Scientist: The target is endoribonuclease YbeY from Alphaproteobacteria.

Target sequence: MSGDPAQSSEPTASRLDVEVMVEESRWADTIPDASAIAERAARAAYARAAADSFDPAPPAAAELTIVLADDAAVQALNRDYRGKDTPTNVLSFATLDDETAPPPPPGEPLFLGDVILALETCTMEAAEAGKPAADHLFHLVVHGVLHCLGFDHEADAEAEEMEALETAILRDHGLPDPYAPDPHPDDQQEEAAAPSPERER

Starting minibinder sequence: MTWEEEREFRDEVLELAREIRLGSSEEAVRILKENPELREKAERVRREKEAGSIPFFPILVALILKVLEEEEARQ

This is the structural model for those sequences.
């Protein structure tokens, strides 16, 4: 009863190289293994979604940067690059949204983009929802990585597809459905975190 | 910028971000003031950004530019 490890080996041929930078030390005070959780969440999202995000197949390797920061850093970016001086939990900057980026040569890594998280907002949201901060961090990283993979929530149908995928990924890792009958404020915060103004159309 | 130049630039930006401790603007500014080579690297990031030579927008580039601007405002 080995499940399907041989059939799942095709996704393991596509490697995600994750760089997690802890730029706000209080992340570790709040969530002692925050870097490992962020890396695990990013790999989970990539492993589940990459085959569906690339045609004909994912690259041999992809790269992602995750920055664990604070509200001040994220709000400044949101203000300066999005024109929105509002609190937000996560910002994602997807390289696939940049039409000027050169494609990598065959066999070279594809840079997916950057994800930055705001400690105070993420912690407050977790407390308000009655969930562990670590679980919320996992979800927000999954959300940010799916955005970098080209998933979108501008239309209701796209939002439902993206939320269903997020729920499936979290479930595979033993986490509850983040969209169960409670409000979904992170969807609204992710829209507020849209890519840099210099890359907006 | 070629792919090879882009890869080298990204690696340089990552190294710079680690060296200047971007999570604390006070410490980042102090490190730039005390380390002219790191400051020169940050200024290169600004020049490349202004020249439109960055084909993607990493968060680290934005944070480095914020620190450089803060350091200049304290002059």
């Amino acid at each position: 009863m080995s499940g399907d490890p041989a059939q799942s080996s095709e996704p393991t041929a596509s490697r995600l190289d994750v760089e997690v930078m802890v730029e706000e030390s209080r992340w570790a005070d709040t969530i002692p293994d925050a870097s490992a959780i962020a890396e695990r969440a990013a790999r989970a999202a990539y492993a589940r979604a990459a085959a569906d995000s690339f045609d004909p197949a994912p690259p041999a390797a992809a790269e992602l940067t995750i920055v664990l920061a604070d509200d001040a850093a994220v709000q400044a970016l949101n203000r300066d690059y999005r024109g929105k001086d509002t609190p937000t939990n996560v910002l994602s900057f997807a390289t696939l949204d940049d039409e000027t980026a050169p494609p990598p040569p065959p066999g070279e890594p594809l840079f997916l983009g950057d994800v930055i998280l705001a400690l105070e907002t993420c912690t407050m949201e977790a407390a308000e929802a009655g969930k562990p901060a670590a679980d919320h961090l996992f979800h927000l990283v999954v959300h940010g990585v799916l955005h970098c993979l080209g998933f979108d929530h501008e239309a209701d149908a796209e939002a439902e597809e993206m939320e269903a995928l997020e729920t499936a990924i979290l479930r595979d890792h033993g986490l509850p459905d983040p969209y169960a009958p409670d409000p979904h404020p992170d969807d609204q915060q992710e829209e507020a975190a849209a890519p840099s103004p210099e890359r907006e159309r | 910028m070629t792919w090879e130049e882009e890869r080298e630039f990204r690696d340089e930006v990552l190294e710079l971000a680690r060296e200047i401790r971007l999570g604390s603007s006070e410490e980042a500014v102090r490190i730039l003031k005390e380390n002219p080579e790191l400051r020169e690297k940050a200024e290169r990031v600004r020049r490349e950004k202004e020249a439109g030579s960055i084909p993607f927008f990493p968060i680290l580039v934005a944070l480095i530019l914020k620190v450089l601007e803060e350091e200049e405002a304290r002059q």

Colleague: Every structure and outcome here is a computed prediction, not a laboratory measurement.

Scientist: The first candidate combines I54L and I59V. Binder loop residue I54 has no stable contact, while I59, in helix 4, rests against target L77, F93, D114, V115 and I116. What outcome is expected?

Colleague: Probably improved binding, so both substitutions carry forward. L54 still has no stable partner. V59 loses target V115 but keeps the rest, including a backbone hydrogen bond with D114. The smaller branched side chain may fit this largely hydrophobic patch better, though neither substitution can be credited alone.

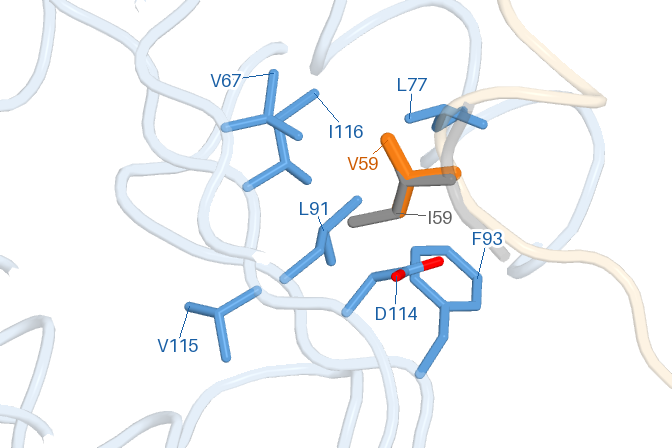
Binder I59V near target L77, F93, D114 and I116, with the old side chain gray, the new one orange and target residues blue. Throughout, dashed lines are the polar contacts of just the one model drawn; a bond that most other predictions lack is treated as absent in the text.

Scientist: Binder A17, in helix 1, only grazes target M21 and E23. What happens to affinity with A17H?

Colleague: Predicted affinity falls, so alanine stays. Histidine settles against target M21, and binder L63 gains contact with target V67. Those gains don't explain the decline, although partly burying a polar ring may carry a cost.

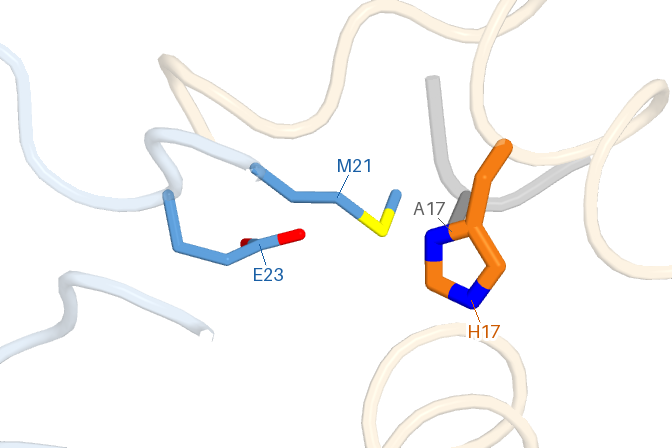
Binder A17H beside target M21 and E23.

Scientist: In the binder's loop, F56 lies against target F93, A94, T95 and D98, and P58 brushes target D114. Does F56H with P58R strengthen, weaken or preserve binding?

Colleague: It roughly preserves it, by this prediction, and neither is kept. H56 hydrogen-bonds to target D98 and touches A101. R58 meets target Y81, with a salt bridge to D98 and a backbone hydrogen bond with D114. The polar gains may merely offset the lost phenylalanine packing.

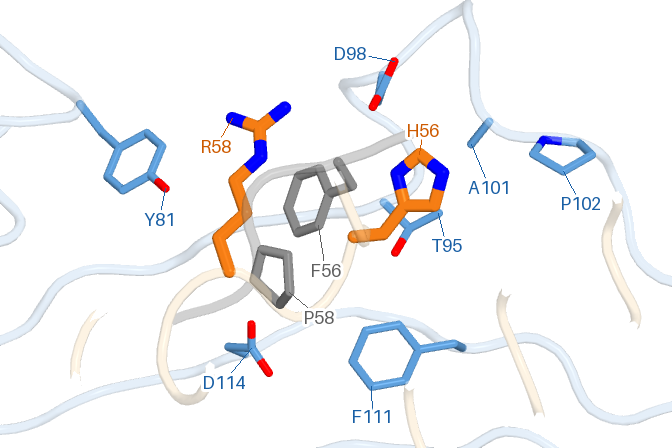
Binder F56H and P58R with target Y81, D98, A101 and D114.

Scientist: Binder E6, in helix 1, touches target P102. Does E6Y help, hurt or make no difference?

Colleague: It helps predicted binding and joins the best design so far. Tyrosine covers target A101 as well as P102, and a ring plausibly suits that nonpolar loop surface better than a carboxylate. Binder R10 also trades its salt bridge with target E63 for one with D114 and a hydrogen bond to T65, while binder L22 stops packing against target E23.

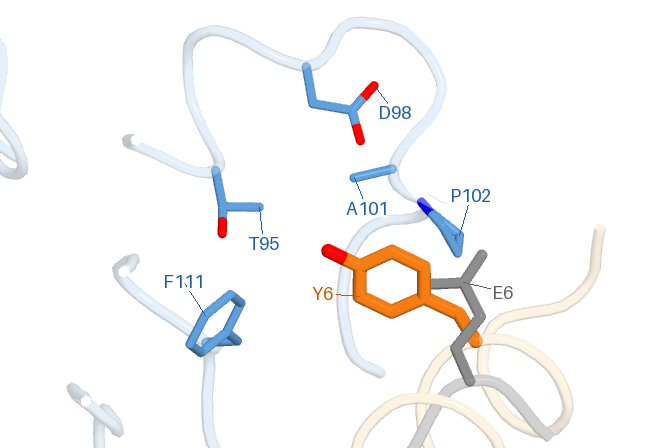
Binder E6Y near target A101, P102 and F111.

Scientist: Next door, binder R7 forms a salt bridge with target E63. Is binding preserved, improved or reduced following R7M?

Colleague: Reduced, in the prediction, so arginine stays. Methionine finds no lasting contact, and binder R10 switches from target D114 back to E63. That glutamate seems to favor a positive partner, which methionine cannot supply.

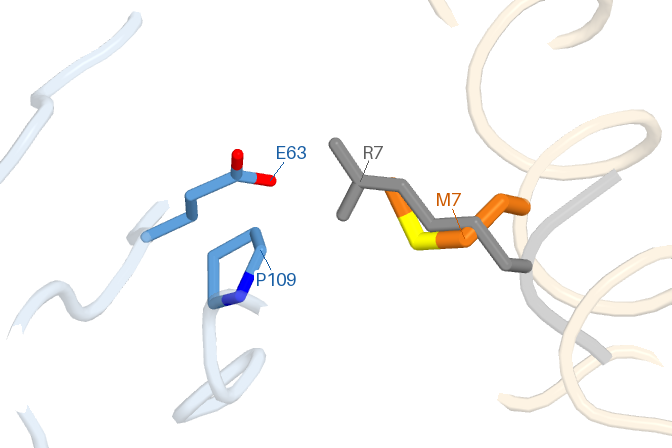
Binder R7M with target E63 and P109.

Scientist: Binder R10 engages target T65, F111 and D114, while binder V59 nestles among target V67, F93, D114 and I116. Up, down or flat: where does binding go with R10A plus V59W?

Colleague: Predicted binding goes sharply down, and both are discarded. The binder cannot be placed reliably, so its new contacts are unknown. Alanine removes a charged, hydrogen-bonding side chain, and tryptophan may overfill the space valine occupies. Either or both could be responsible.

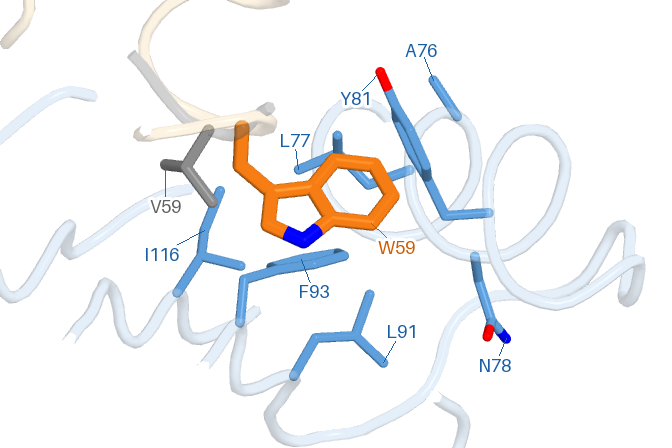
Binder V59W, with the variant laid onto the earlier design's pose, near target L77, Y81, F93 and I116.

Scientist: What is expected from V59I with L63A? Binder V59 sits in that same patch, and L63, a turn along helix 4, touches target E23 and V67.

Colleague: Probably diminished binding, so the pair is dropped. I59 keeps target F93 and I116 but leaves V67 and D114 for L77, Y81, L91 and S92. A63 meets target L77, while binder A17 and A62 lose target M21 and L77, respectively. Despite gains elsewhere, the helix may be seated less favorably, but this candidate can't separate the two substitutions.

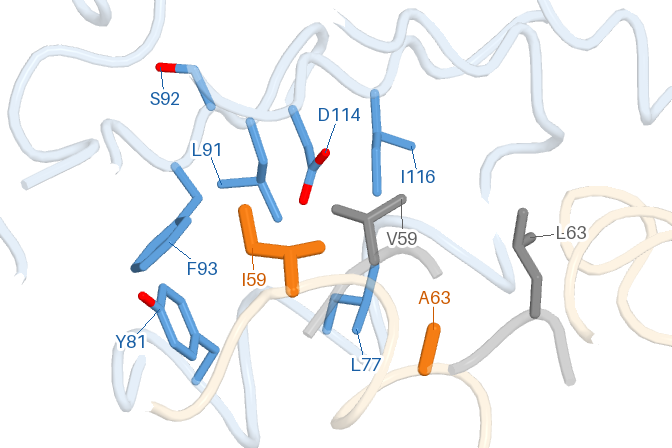
Binder V59I and L63A among target L77, Y81, F93 and I116.

Scientist: In helix 1, binder A17 touches target M21, and binder R18 forms a salt bridge with target E19. What happens to affinity with A17S and R18A?

Colleague: Modelled affinity falls, and neither carries forward. Both new residues only skim target M21, and binder R10 again swaps target D114 for E63. Losing the charge pair with target E19 is a plausible cause, though polar serine may also suit the methionine less well.

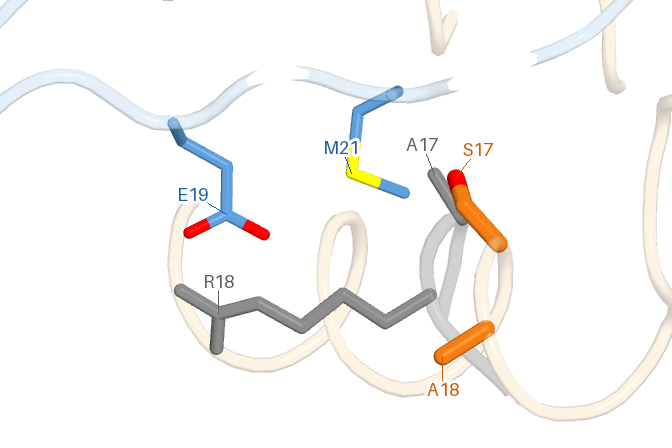
Binder A17S and R18A beside target E19 and M21.

Scientist: Binder W3, in helix 1, lies along target prolines P102 to P105 and E108. Binder R10 still holds target T65, F111 and D114. How would you rate W3Y with R10Y?

Colleague: It hurts predicted binding, so both are dropped. Y3 gains target F111 and a hydrogen bond to the P109 backbone but loses P102 and P103. Y10 keeps target F111 and hydrogen-bonds to T65 and D114, without the salt bridge. Hydrogen bonds may not repay the loss of a charge pair and a broad ring against the prolines.

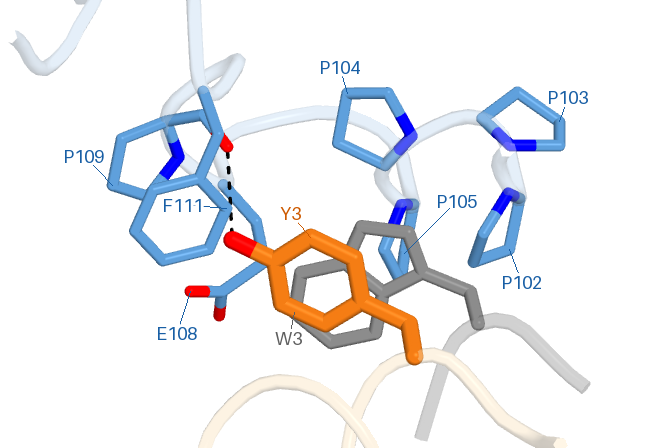
Binder W3Y with target P102 to P105, E108, P109 and F111.

Scientist: Is binding preserved, improved or reduced by L63A alone, removing the binder leucine that touches target E23 and V67?

Colleague: Improved, as modelled, making this the best design so far. A63 just brushes target E23, and binder A62 loses target L77, so the contacts offer no clear explanation. Leucine may fit awkwardly in this pose. The result also points to V59I as the likelier liability in the earlier pairing.

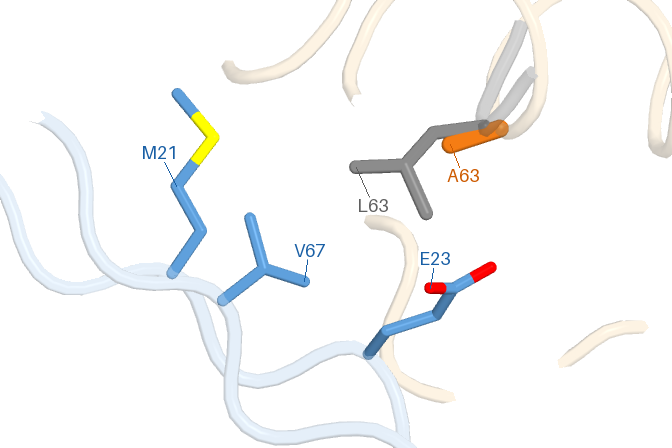
Binder L63A near target M21, E23 and V67.

Scientist: Binder P58 now rests against target Y81 and F93. What is your estimate for P58L?

Colleague: It greatly weakens predicted binding, so proline stays. L58 contacts target F111 instead, and the binder shifts. Its G23 and S25 gain backbone hydrogen bonds with target D70, but its V59 and L60 lose target V67 and T65, respectively. In this background, the shift may leave helix 4 poorly supported.

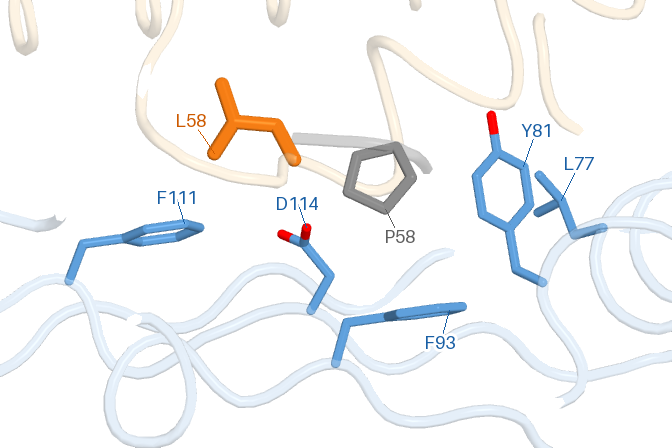
Binder P58L with target Y81, F93 and F111.

Scientist: Binder W3 spans target P102 to P105, E108 and F111, and binder R18 pairs with target E19. Up, down or flat for W3F with R18S?

Colleague: Far down for computed binding, and neither is kept. F3 retains only target P104, P105 and E108, while S18 loses the salt bridge and hardly reaches target M21. Helix 1 probably suffers from both the smaller ring and the missing charge, in unknown proportions.

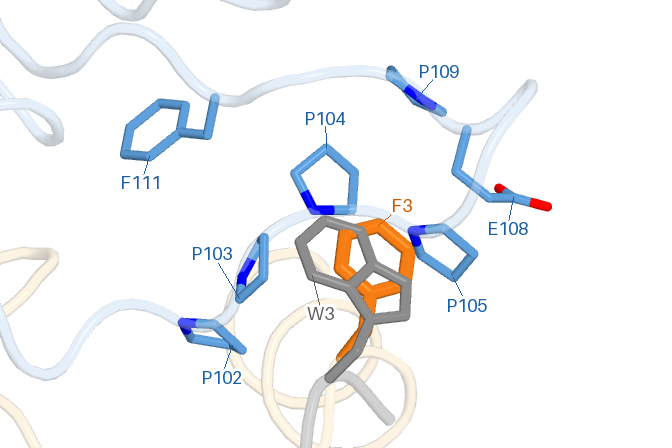
Binder W3F alongside target P102 to P105, E108 and F111.

Scientist: What outcome is expected from W3R with A63F? Binder W3 covers that proline-rich loop, and binder A63 has only glancing contact with target E23.

Colleague: Probably much diminished binding, so the best design so far stands. The binder adopts a different pose. R3 forms a salt bridge with target E108 and a hydrogen bond to the G107 backbone but leaves the prolines, and F63 scarcely meets target Y81. Charge seems a poor replacement for ring packing here, though phenylalanine's bulk could also drive the move.

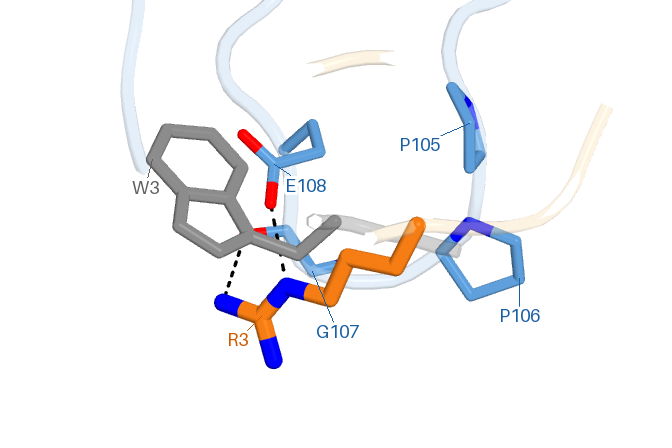
Binder W3R, with the old binder laid onto the new pose, near target P105, G107 and E108.

Scientist: Binder V59 contacts target V67, F93, D114 and I116, while binder A62, also in helix 4, grazes target L77. What happens to affinity with V59A and A62V?

Colleague: Predicted affinity falls steeply, and both are discarded. A59 keeps only target F93 and a backbone hydrogen bond with D114. V62 meets target L77 and Y81, and binder K66 pairs with target D80, but the pose shifts, pulling binder P58 off target Y81 and F93. Alanine may underfill the hydrophobic patch, with bulk a turn away unable to compensate.

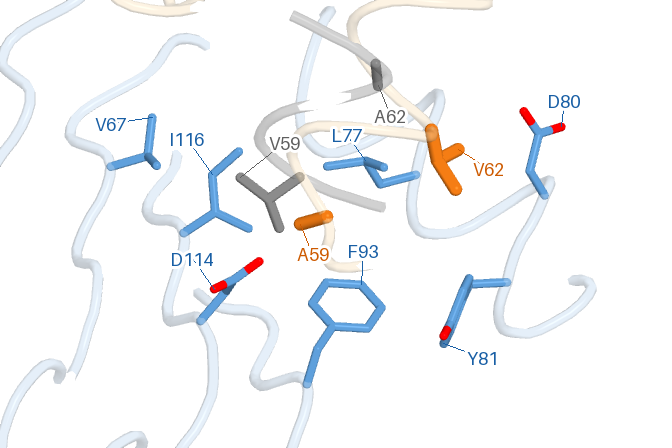
Binder V59A and A62V among target L77, Y81, F93 and I116.

Scientist: Binder P58 still lies against target Y81 and F93, and binder A63 skims target E23. Does P58L with A63L strengthen, weaken or preserve binding?

Colleague: It strengthens it, by this prediction, and both are kept. The pose shifts, with L58 on target F111 and L63 now on target A73 and L77. Binder G23 and S24 gain backbone-to-backbone hydrogen bonds with target D70 and E23, respectively, although binder Y6 loses target A101 and P102. Each leucine fares worse without the other, so they appear to cooperate: L58 may favor a shifted pose that L63 then braces.

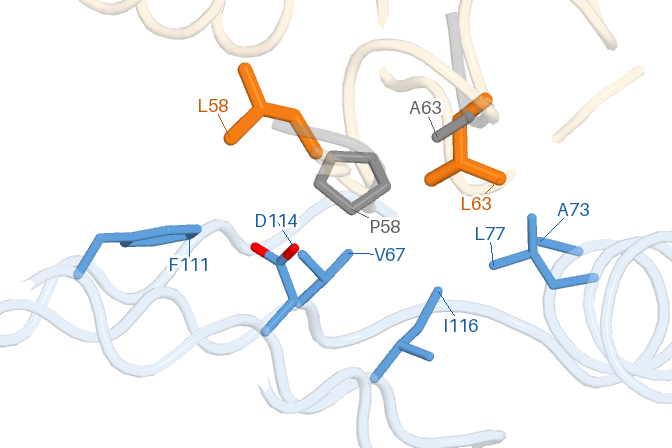
Binder P58L and A63L, with the old binder laid onto the new pose, near target A73, L77 and F111.

Scientist: Binder loop residue R21 lightly touches target E23, and binder F56 now sits against target T95, A101, P102 and F111. How would you rate R21Y with F56Y?

Colleague: It hurts predicted binding badly, and neither is kept. Y21 leans on target E23, while Y56 leaves phenylalanine's partners for target F93. The pose shifts, breaking the newly gained backbone bonds and separating binder P55 from target P102. The added hydroxyl at 56 may not suit that mostly nonpolar niche, though R21Y could contribute.

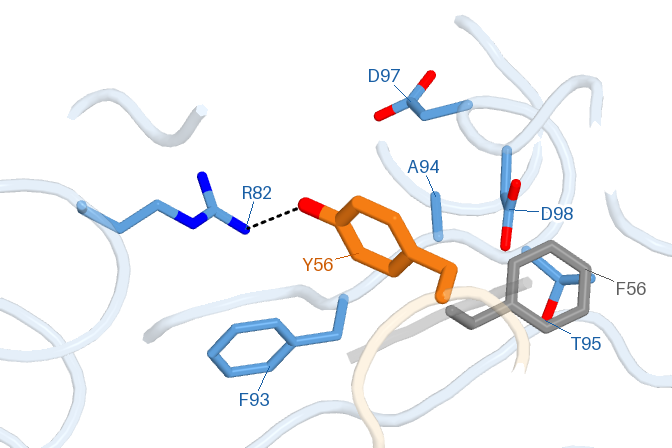
Binder F56Y, with the old binder laid onto the new pose, near target F93, T95 and D98.

Scientist: Which design is best overall?

Colleague: The one carrying E6Y, I54L, P58L and I59V, with L63 restored. Its predicted binding is far better than the starting design's, and its interface is modelled with confidence.

Final sequence: MTWEEYREFRDEVLELAREIRLGSSEEAVRILKENPELREKAERVRREKEAGSLPFFLVLVALILKVLEEEEARQ

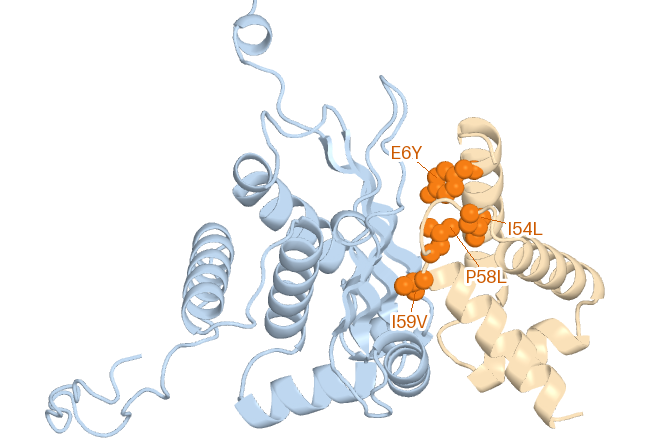
The whole final complex, with the target pale blue, the binder pale orange and side chains that differ from the start as orange spheres.

Scientist: What does this target want from a binder?

Colleague: The predictions favor a closely fitted hydrophobic center: binder V59 against target F93 and I116, binder F57 against target Y81 and F93, and binder F56 against target A101, P102 and F111. Leucines at binder 58 and 63 are favored together, reaching target F111 and the helix bearing A73 and L77.

Around that center, they favor binder W3 on the target's proline-rich loop, binder R7 and R18 opposite target E63 and E19, and backbone bonds from binder G23 and S24 to the target's E23 and D70 region. Binder Y6 helps when introduced, though its contacts don't survive the later shift.

They disfavor histidine at binder 17 and candidates that remove those salt bridges, replace W3, or put a tiny or very bulky residue at 59, although much of that evidence comes from paired substitutions. Extra contacts alone are a poor guide, because a side chain's value depends on the pose its neighbors support.